Mutating a Minibinder Against a Bacterial Cupin Protein

The target is a bacterial cupin domain-containing protein.

Target sequence: MTYTPHEGPPETELQQTETGKRAAGPGWFVVNAREAPWERLEGGGQATLLEPKQHRFEQLGVNVHVLSPGEPSTKYHGESAQEGFLVISGECTLLVEGAERTLRAWDFFHCPAWTHHAIVGAGDGPCAIVMIGHRPDEEIDYPADPAAASYGAAADPPTNSGREAYADWPESAEVAYQEGWLPQVNRG

Starting binder, the first parent sequence: MSALLDLLSNAQLDAAFRRAGGPGFHRLDDFVAEVRRAIAARDPDADPEEVTREDMRELIRNPPRR

Structure prediction before any mutation:
């Protein structure tokens, strides 16, 4: 048996921008979410911008979302790709296939393809969630859902087009991390 | 609105929108970049910078009929 080594990618450099540190290339990197740029949508919370602009992650999309009570992270939808959601802190409401569940820190939601869902912040303060998606994600639908609609988080009419589904949501903006979004880091 | 957008089908525009958003969010600047990349792939002689940020905002607000 002959071992054939695989060459790993080089480290990519983080570039400091007005809103945070962002990787500039396709290699590996480490960035603290508190130091990354974020994208904020009024009424819909904010999420990290971890991926380099020119080198999107090829197999897994990953974001940290922070939602205030009542803020939906997305329109109610299902897609052809598997997703996973891990709550880090706070509370959120999961709307899923006609059911409603309260999620709290360390709850994990496994979301197979075509599971229709939306996540909405709940409780008394921010909810932090790691959201993971398989790529490629070739198909999506945005069905009607009365519960999601009550949060402004359902397409009307139902559609397969993201542009149509999100036409009534405001434009997002890139912002820097704001203290209070994520749990405090305790170093001892 | 730029005539270069006629190079892309609604399915291609929706795919570009999906690539720009990541889970849970949609970013106008990333949508602009994805559309420009798709245009350059379809017509190497086109100037994709003719598609502006405002064109993309209008495309989201007033999606064309399927």
């Amino acid at each position: 048996m002959t071992y054939t080594p695989h060459e790993g990618p080089p480290e990519t450099e983080l570039q400091q921008t007005e809103t945070g540190k962002r990787a500039a290339g396709p290699g590996w990197f480490v960035v603290n979410a508190r130091e990354a740029p974020w994208e904020r949508l009024e009424g819909g919370g904010q999420a990290t911008l971890l991926e380099p602009k020119q080198h999107r992650f090829e197999q897994l999309g990953v974001n940290v979302h922070v939602l205030s009570p009542g803020e939906p992270s997305t329109k109610y939808h299902g897609e052809s790709a598997q997703e996973g959601f891990l709550v880090i802190s706070g509370e959120c409401t999961l709307l899923v296939e006609g059911a409603e569940r309260t999620l709290r820190a360390w709850d994990f939601f496994h979301c197979p393809a075509w599971t229709h869902h939306a996540i909405v912040g709940a409780g008394d303060g921010p909810c932090a969630i790691v959201m993971i998606g398989h790529r490629p994600d070739e198909e999506i639908d945005y069905p009607a859902d009365p519960a999601a609609a009550s949060y402004g988080a359902a397409a009307d009419p139902p559609t397969n087009s993201g542009r149509e589904a999100y036409a009534d949501w405001p434009e997002s903006a890139e912002v820097a991390y704001q203290e209070g979004w994520l749990p405090q880091v305790n170093r001892g | 609105m730029s005539a270069l957008l006629d190079l892309l089908s609604n399915a291609q525009l929706d795919a570009a929108f999906r690539r720009a958003g990541g889970p849970g969010f949609h970013r106008l600047d990333d949508f602009v970049a994805e559309v420009r990349r798709a245009i350059a792939a379809r017509d190497p002689d086109a100037d994709p910078e003719e598609v502006t940020r405002e064109d993309m905002r209008e495309l989201i607000r007033n999606p064309p009929r399927r």

All structures and binding effects described here are inferred by computation, and none has been observed in an experiment.

The first step makes the binder loop mutations G22L and R27L. G22 grazes target R56 and N63, while R27 packs against target E39 and L49, forms a salt bridge with E39, and lies near the target's like-charged R22 and R56. The pair is predicted to destabilize the complex greatly, leaving no reliable binding mode. Losing the salt bridge or restricting a flexible glycine could be responsible.

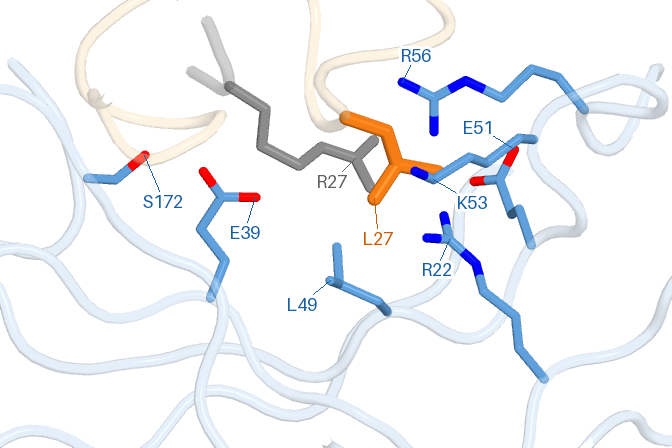
R27L is overlaid on the parent's pose near target E39, L49 and R56, with the old side chain gray, the new one orange and the target blue. Here and below, any dashes link polar atoms that lie close in one sampled model; only those that persist from model to model count as bonds in the text.

Step two introduces R18H and R19K in the binder's second helix. R18 packs against target D137 and I140 and hydrogen bonds to the D137 backbone; R19 makes a backbone hydrogen bond with target R56. Predicted stability is essentially unchanged, so the parent sequence stays. H18 preserves the arginine's contacts and adds a hydrogen bond to D137, and K19 keeps the backbone bond, suggesting that neither interaction requires arginine.

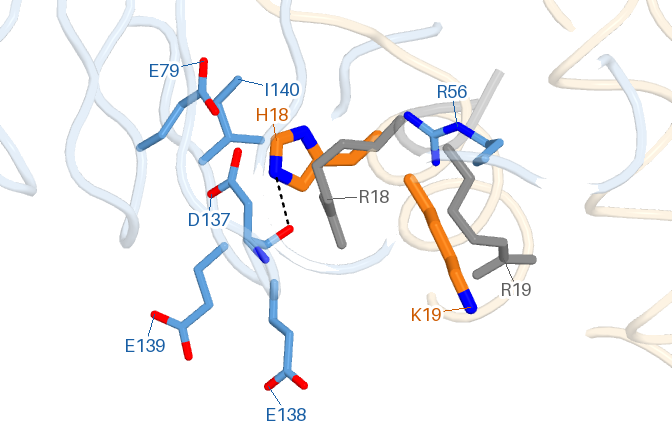
R18H and R19K are shown with target R56, D137 and I140.

Next come D14Y and P64D. Binder D14, in the second helix, hydrogen bonds to target S161 and forms a salt bridge with target R163, whereas P64, in the tail, only brushes R163 and E164. These mutations are predicted to destabilize the complex severely, and no dependable pose emerges. Tyrosine cannot supply the negative charge that complements R163, a plausible cause, although P64D may contribute.

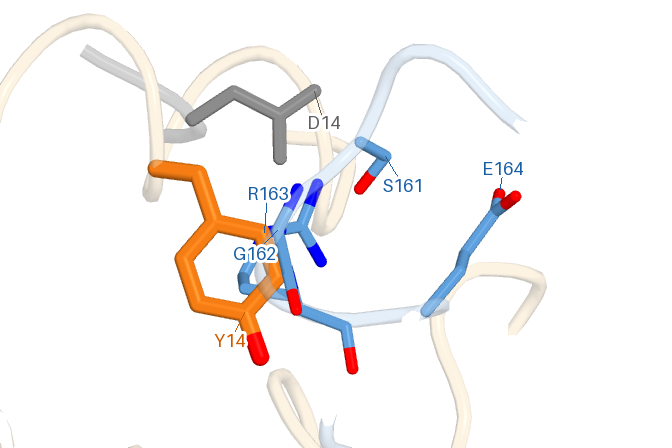
D14Y is overlaid on the parent's pose beside target S161 and R163.

Step four combines H26Y and P63A. In the binder, H26 packs against target Y166 and makes a backbone hydrogen bond with target S172, and P63 rests on target E164. The complex is predicted to be about as stable as before, and the mutations are not kept. Y26 reproduces the histidine's contacts, and A63 touches both R163 and E164. One aromatic ring apparently serves as well as the other at position 26.

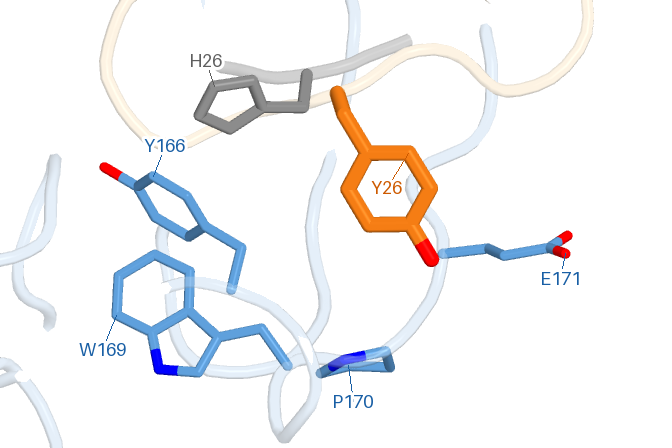
H26Y is shown with target Y166, W169, P170 and E171.

In step five, F17D accompanies H26I. Binder F17, in the second helix, lies against target G162, R163 and Y166, and H26 also contacts Y166. The combination is predicted to destabilize the complex, and the binder's placement becomes uncertain. A small, charged aspartate is probably a poor replacement for a ring covering this helical patch, but its effect cannot be separated from that of isoleucine.

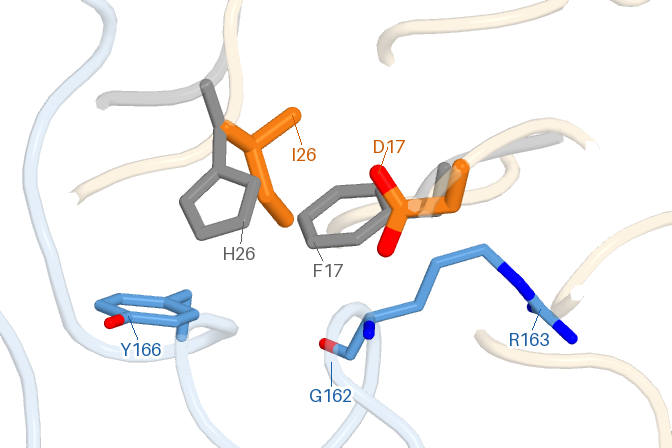
F17D and H26I are shown with target G162, R163 and Y166.

Step six makes D14S and R18Y, replacing the binder's partner for target S161 and R163 and its contact with target D137 and I140. A large destabilization is predicted, with no well-defined pose. Serine can hydrogen bond but cannot form a salt bridge. Since position 18 tolerates histidine, the missing charge at 14 is the likelier explanation, though tyrosine may also fit poorly.

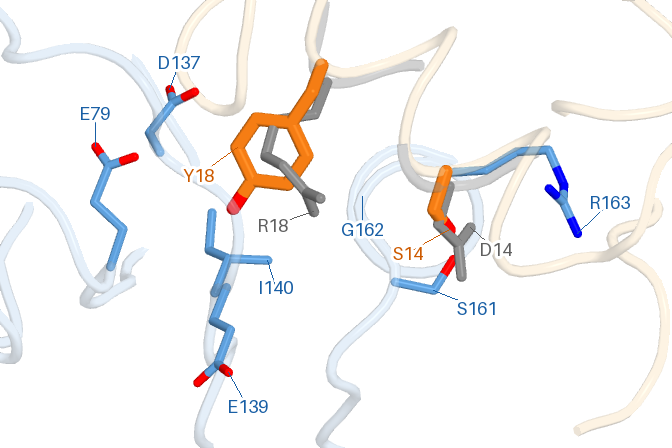
D14S and R18Y are shown with target D137, I140, S161 and R163.

The seventh step pairs F17A with R53E. Binder F17 covers target G162, R163 and Y166, and R53, in the fourth helix, forms a salt bridge with target E171. Together they are predicted to destabilize the complex sharply, and the binder finds no convincing position. Either could be at fault: alanine removes most of a packing surface, and glutamate turns attraction to E171 into likely repulsion.

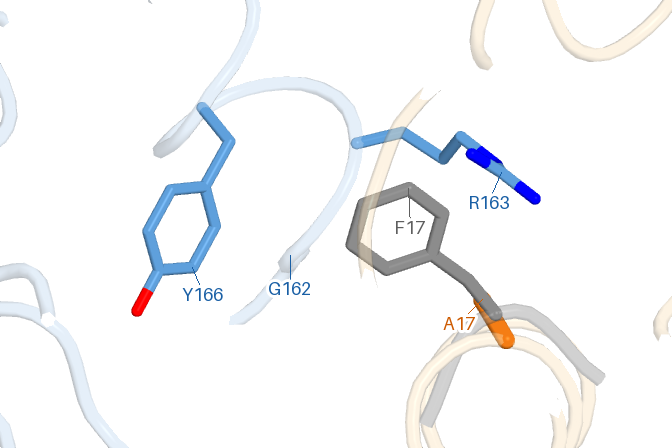
F17A is shown with target G162, R163 and Y166.

Step eight tests D14Y with F25L. Besides the contacts of D14 with target S161 and R163, this affects the binder loop, where F25 packs against target L41, G45, Q46, A47 and H65. The prediction is a greatly destabilized complex without a trustworthy pose. D14Y has already appeared in a similar outcome, so little can be concluded about leucine at 25.

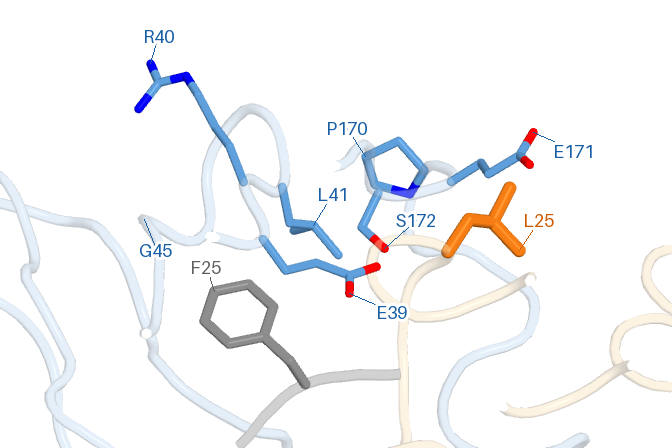
F25L is overlaid on the parent's pose near target E39, L41 and G45.

Step nine brings A20R and R57D. Binder A20 has only a glancing contact with target R56, while R57, in the fourth helix, forms a salt bridge with target E171. This pair is predicted to destabilize the complex, and its arrangement is left unresolved. Both mutations could bring like charges together, arginine beside R56 and aspartate beside E171.

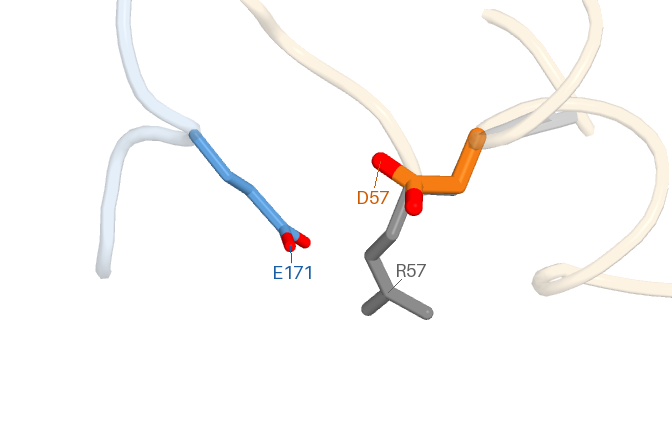
R57D is shown with target E171.

The tenth step makes F17L and L28K. Binder F17 sits on the target's G162, R163 and Y166 patch, and L28, in the third helix, packs against target E171. The mutations are predicted to destabilize the complex substantially, with no credible pose. Leucine is hydrophobic but may lack the broad, flat face this patch needs; the lysine could also play a part.

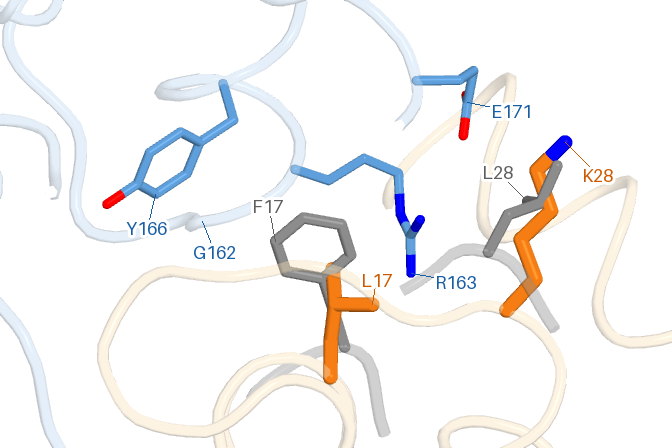
F17L and L28K are shown with target G162, R163, Y166 and E171.

In step eleven, L28K is paired with G24T, again replacing the leucine that meets target E171. Binder G24 lightly touches target H65, S73 and T74. The variant is predicted to destabilize the complex. K28 forms a salt bridge with E171 and T24 packs against H65, but binder F25 loses contact with H65 and binder R27 with target L49. Disturbance of the loop may outweigh the new contacts. Because a pose survives with L28K here, suspicion in the previous step falls more on F17L.

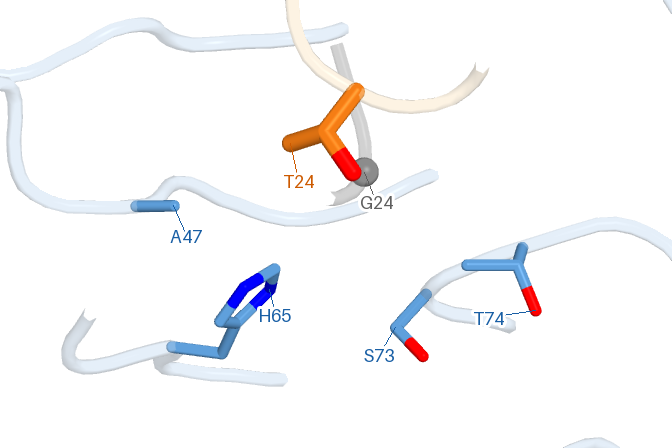
G24T is shown near target H65, S73 and T74, with the parent binder overlaid on the new pose.

Step twelve changes adjacent binder loop residues with F25P and H26M. F25 contacts target L41, G45, Q46, A47 and H65, and H26 contacts target Y166 and S172. The pair is predicted to stabilize the complex and becomes the parent sequence. P25 packs against target L41, Y166 and W169, while M26 keeps the backbone hydrogen bond to S172. Binder P23 gains contacts with target H77 and E79, although R27 loses its salt bridge to target E39. Proline may stiffen the loop while presenting a compact ring to the aromatic residues, but the credit belongs to the pair.

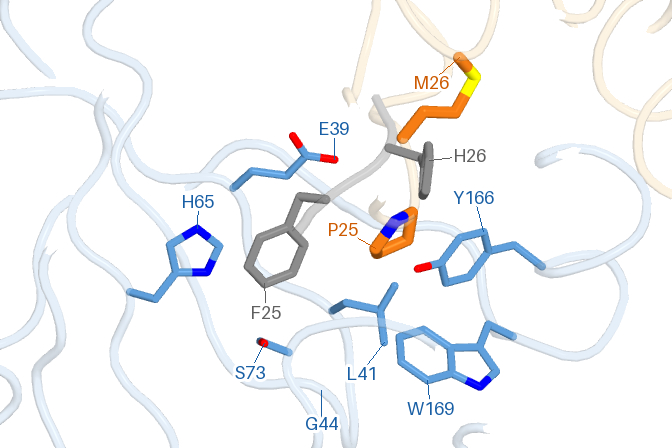
F25P and H26M are shown with target L41, H65, Y166 and W169.

Step thirteen makes D30A and A33L in the binder's third helix. D30 just reaches target K53, and A33 has no persistent target contact. These mutations are predicted to stabilize the complex and are carried forward. A30 makes no lasting contact and L33 merely skims target K53 and Q54, which hardly explains the gain. Elsewhere, binder R27 recovers its salt bridge with target E39, and binder I60 packs against target R163. The effect may be indirect, since alanine and leucine both favor helices.

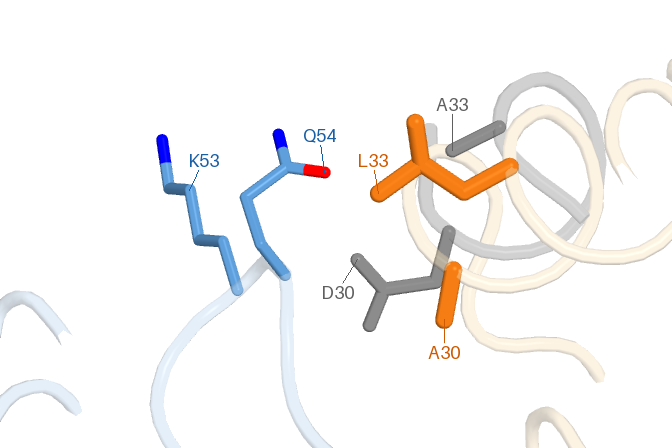
D30A and A33L are shown with target K53 and Q54.

Step fourteen tries P25Y and I60E. Binder P25 nestles against target L41, Y166 and W169, and I60, in the fourth helix, rests on target R163. They are predicted to destabilize the complex heavily, and no clear pose remains. Tyrosine may upset the loop shape adopted with proline. Glutamate could in principle pair with R163, but it sacrifices a nonpolar surface, so either mutation might be responsible.

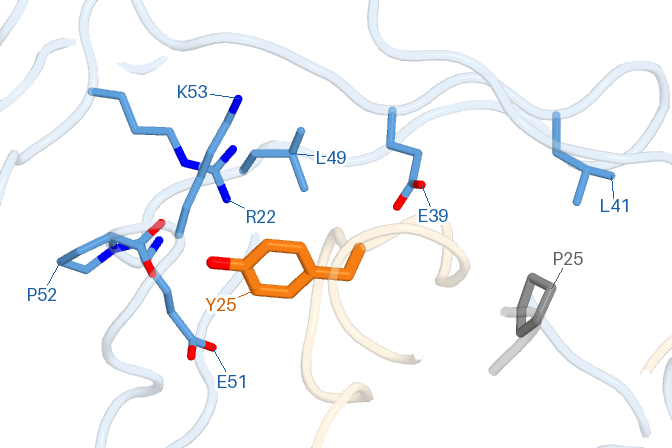
P25Y is overlaid on the parent's pose near target E39, L41 and L49.

The fifteenth step introduces L28V and R57F. Binder L28 now only grazes target E39 and E171, while R57 packs against E171 and forms a salt bridge with it. Stabilization of the complex is predicted, and both mutations join the parent sequence. The pose shifts: F57 packs against target E171 and S172, V28 brushes E39 and S172, and binder R18 gains salt bridges with target E79 and D137. The salt bridge at 57 thus appears dispensable. An uncharged ring may cover E171 without the repulsion expected from aspartate, though valine and the shift could also matter.

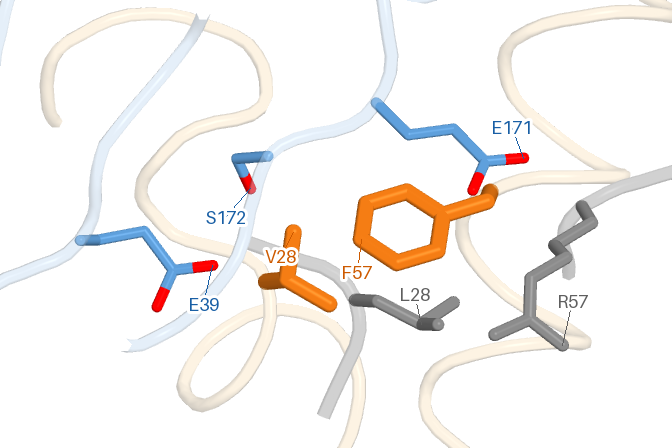
L28V and R57F are shown with target E39, E171 and S172.

Step sixteen combines P23V and P64E. Binder P23, in the loop, packs against target H65, and P64 makes slight contact with target R163 and E164. The pair is predicted to stabilize the complex and is retained. V23 packs against target T74, and binder G22 gains a backbone hydrogen bond with target Y142. Binder F31 and L59 gain contacts with R163, while A20 loses a backbone bond to target R56. E64 lies near the like-charged E164, so the benefit more plausibly comes from reseating the loop.

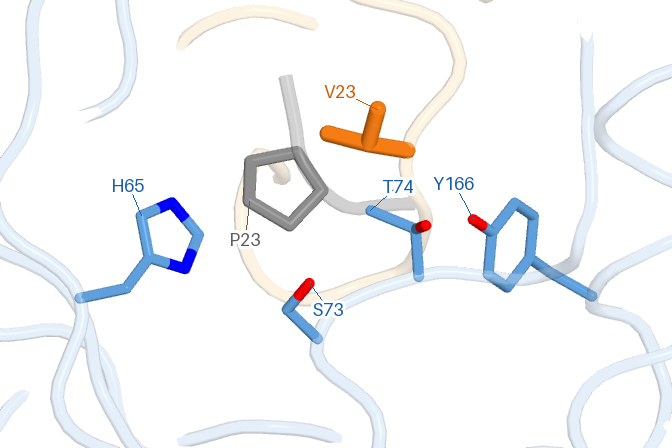
P23V is shown with target H65, S73, T74 and Y166.

This variant is the best overall, carrying P23V, F25P, H26M, L28V, D30A, A33L, R57F and P64E. It is predicted to form a far more stable complex than the starting binder, with a confidently modelled interface.

Final binder sequence: MSALLDLLSNAQLDAAFRRAGGVGPMRVDAFVLEVRRAIAARDPDADPEEVTREDMFELIRNPERR

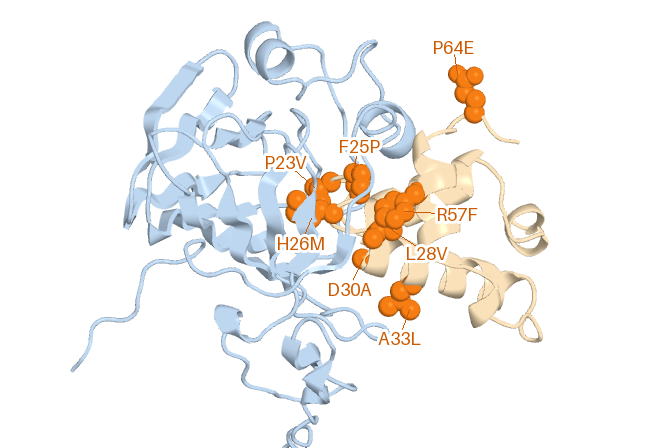
The final complex shows the target in pale blue and the binder in pale orange, with side chains that differ from the start as orange spheres.

The predictions favor a binder that grips the target's surface from S161 to Y166. An aspartate at binder position 14 pairs with S161 and R163, and a phenylalanine at 17 covers G162, R163 and Y166, with binder N10, L13, F31 and L59 also gathered around R163. Every variant replacing D14 or F17 is predicted to be less stable, although each carries a second mutation.

In the binder loop, the favored combination is valine at 23 against target T74, proline at 25 against target L41, Y166 and W169, and methionine at 26, which finally packs against target E39, Q46 and A47. Glycines remain at 22 and 24. Beyond the loop, the predictions favor helix-forming residues at 30 and 33, phenylalanine at 57 over target E171 and S172, and isoleucine at 60 against target Y166. Positions 18 and 19 tolerate similar polar or basic side chains.

The changes to avoid, by these predictions, are removing the charge at 14 or the ring at 17, enlarging the loop glycines, returning a large ring to the remodelled position 25, and placing acids at 53, 57 or 60. An extra salt bridge does not by itself ensure a better predicted complex.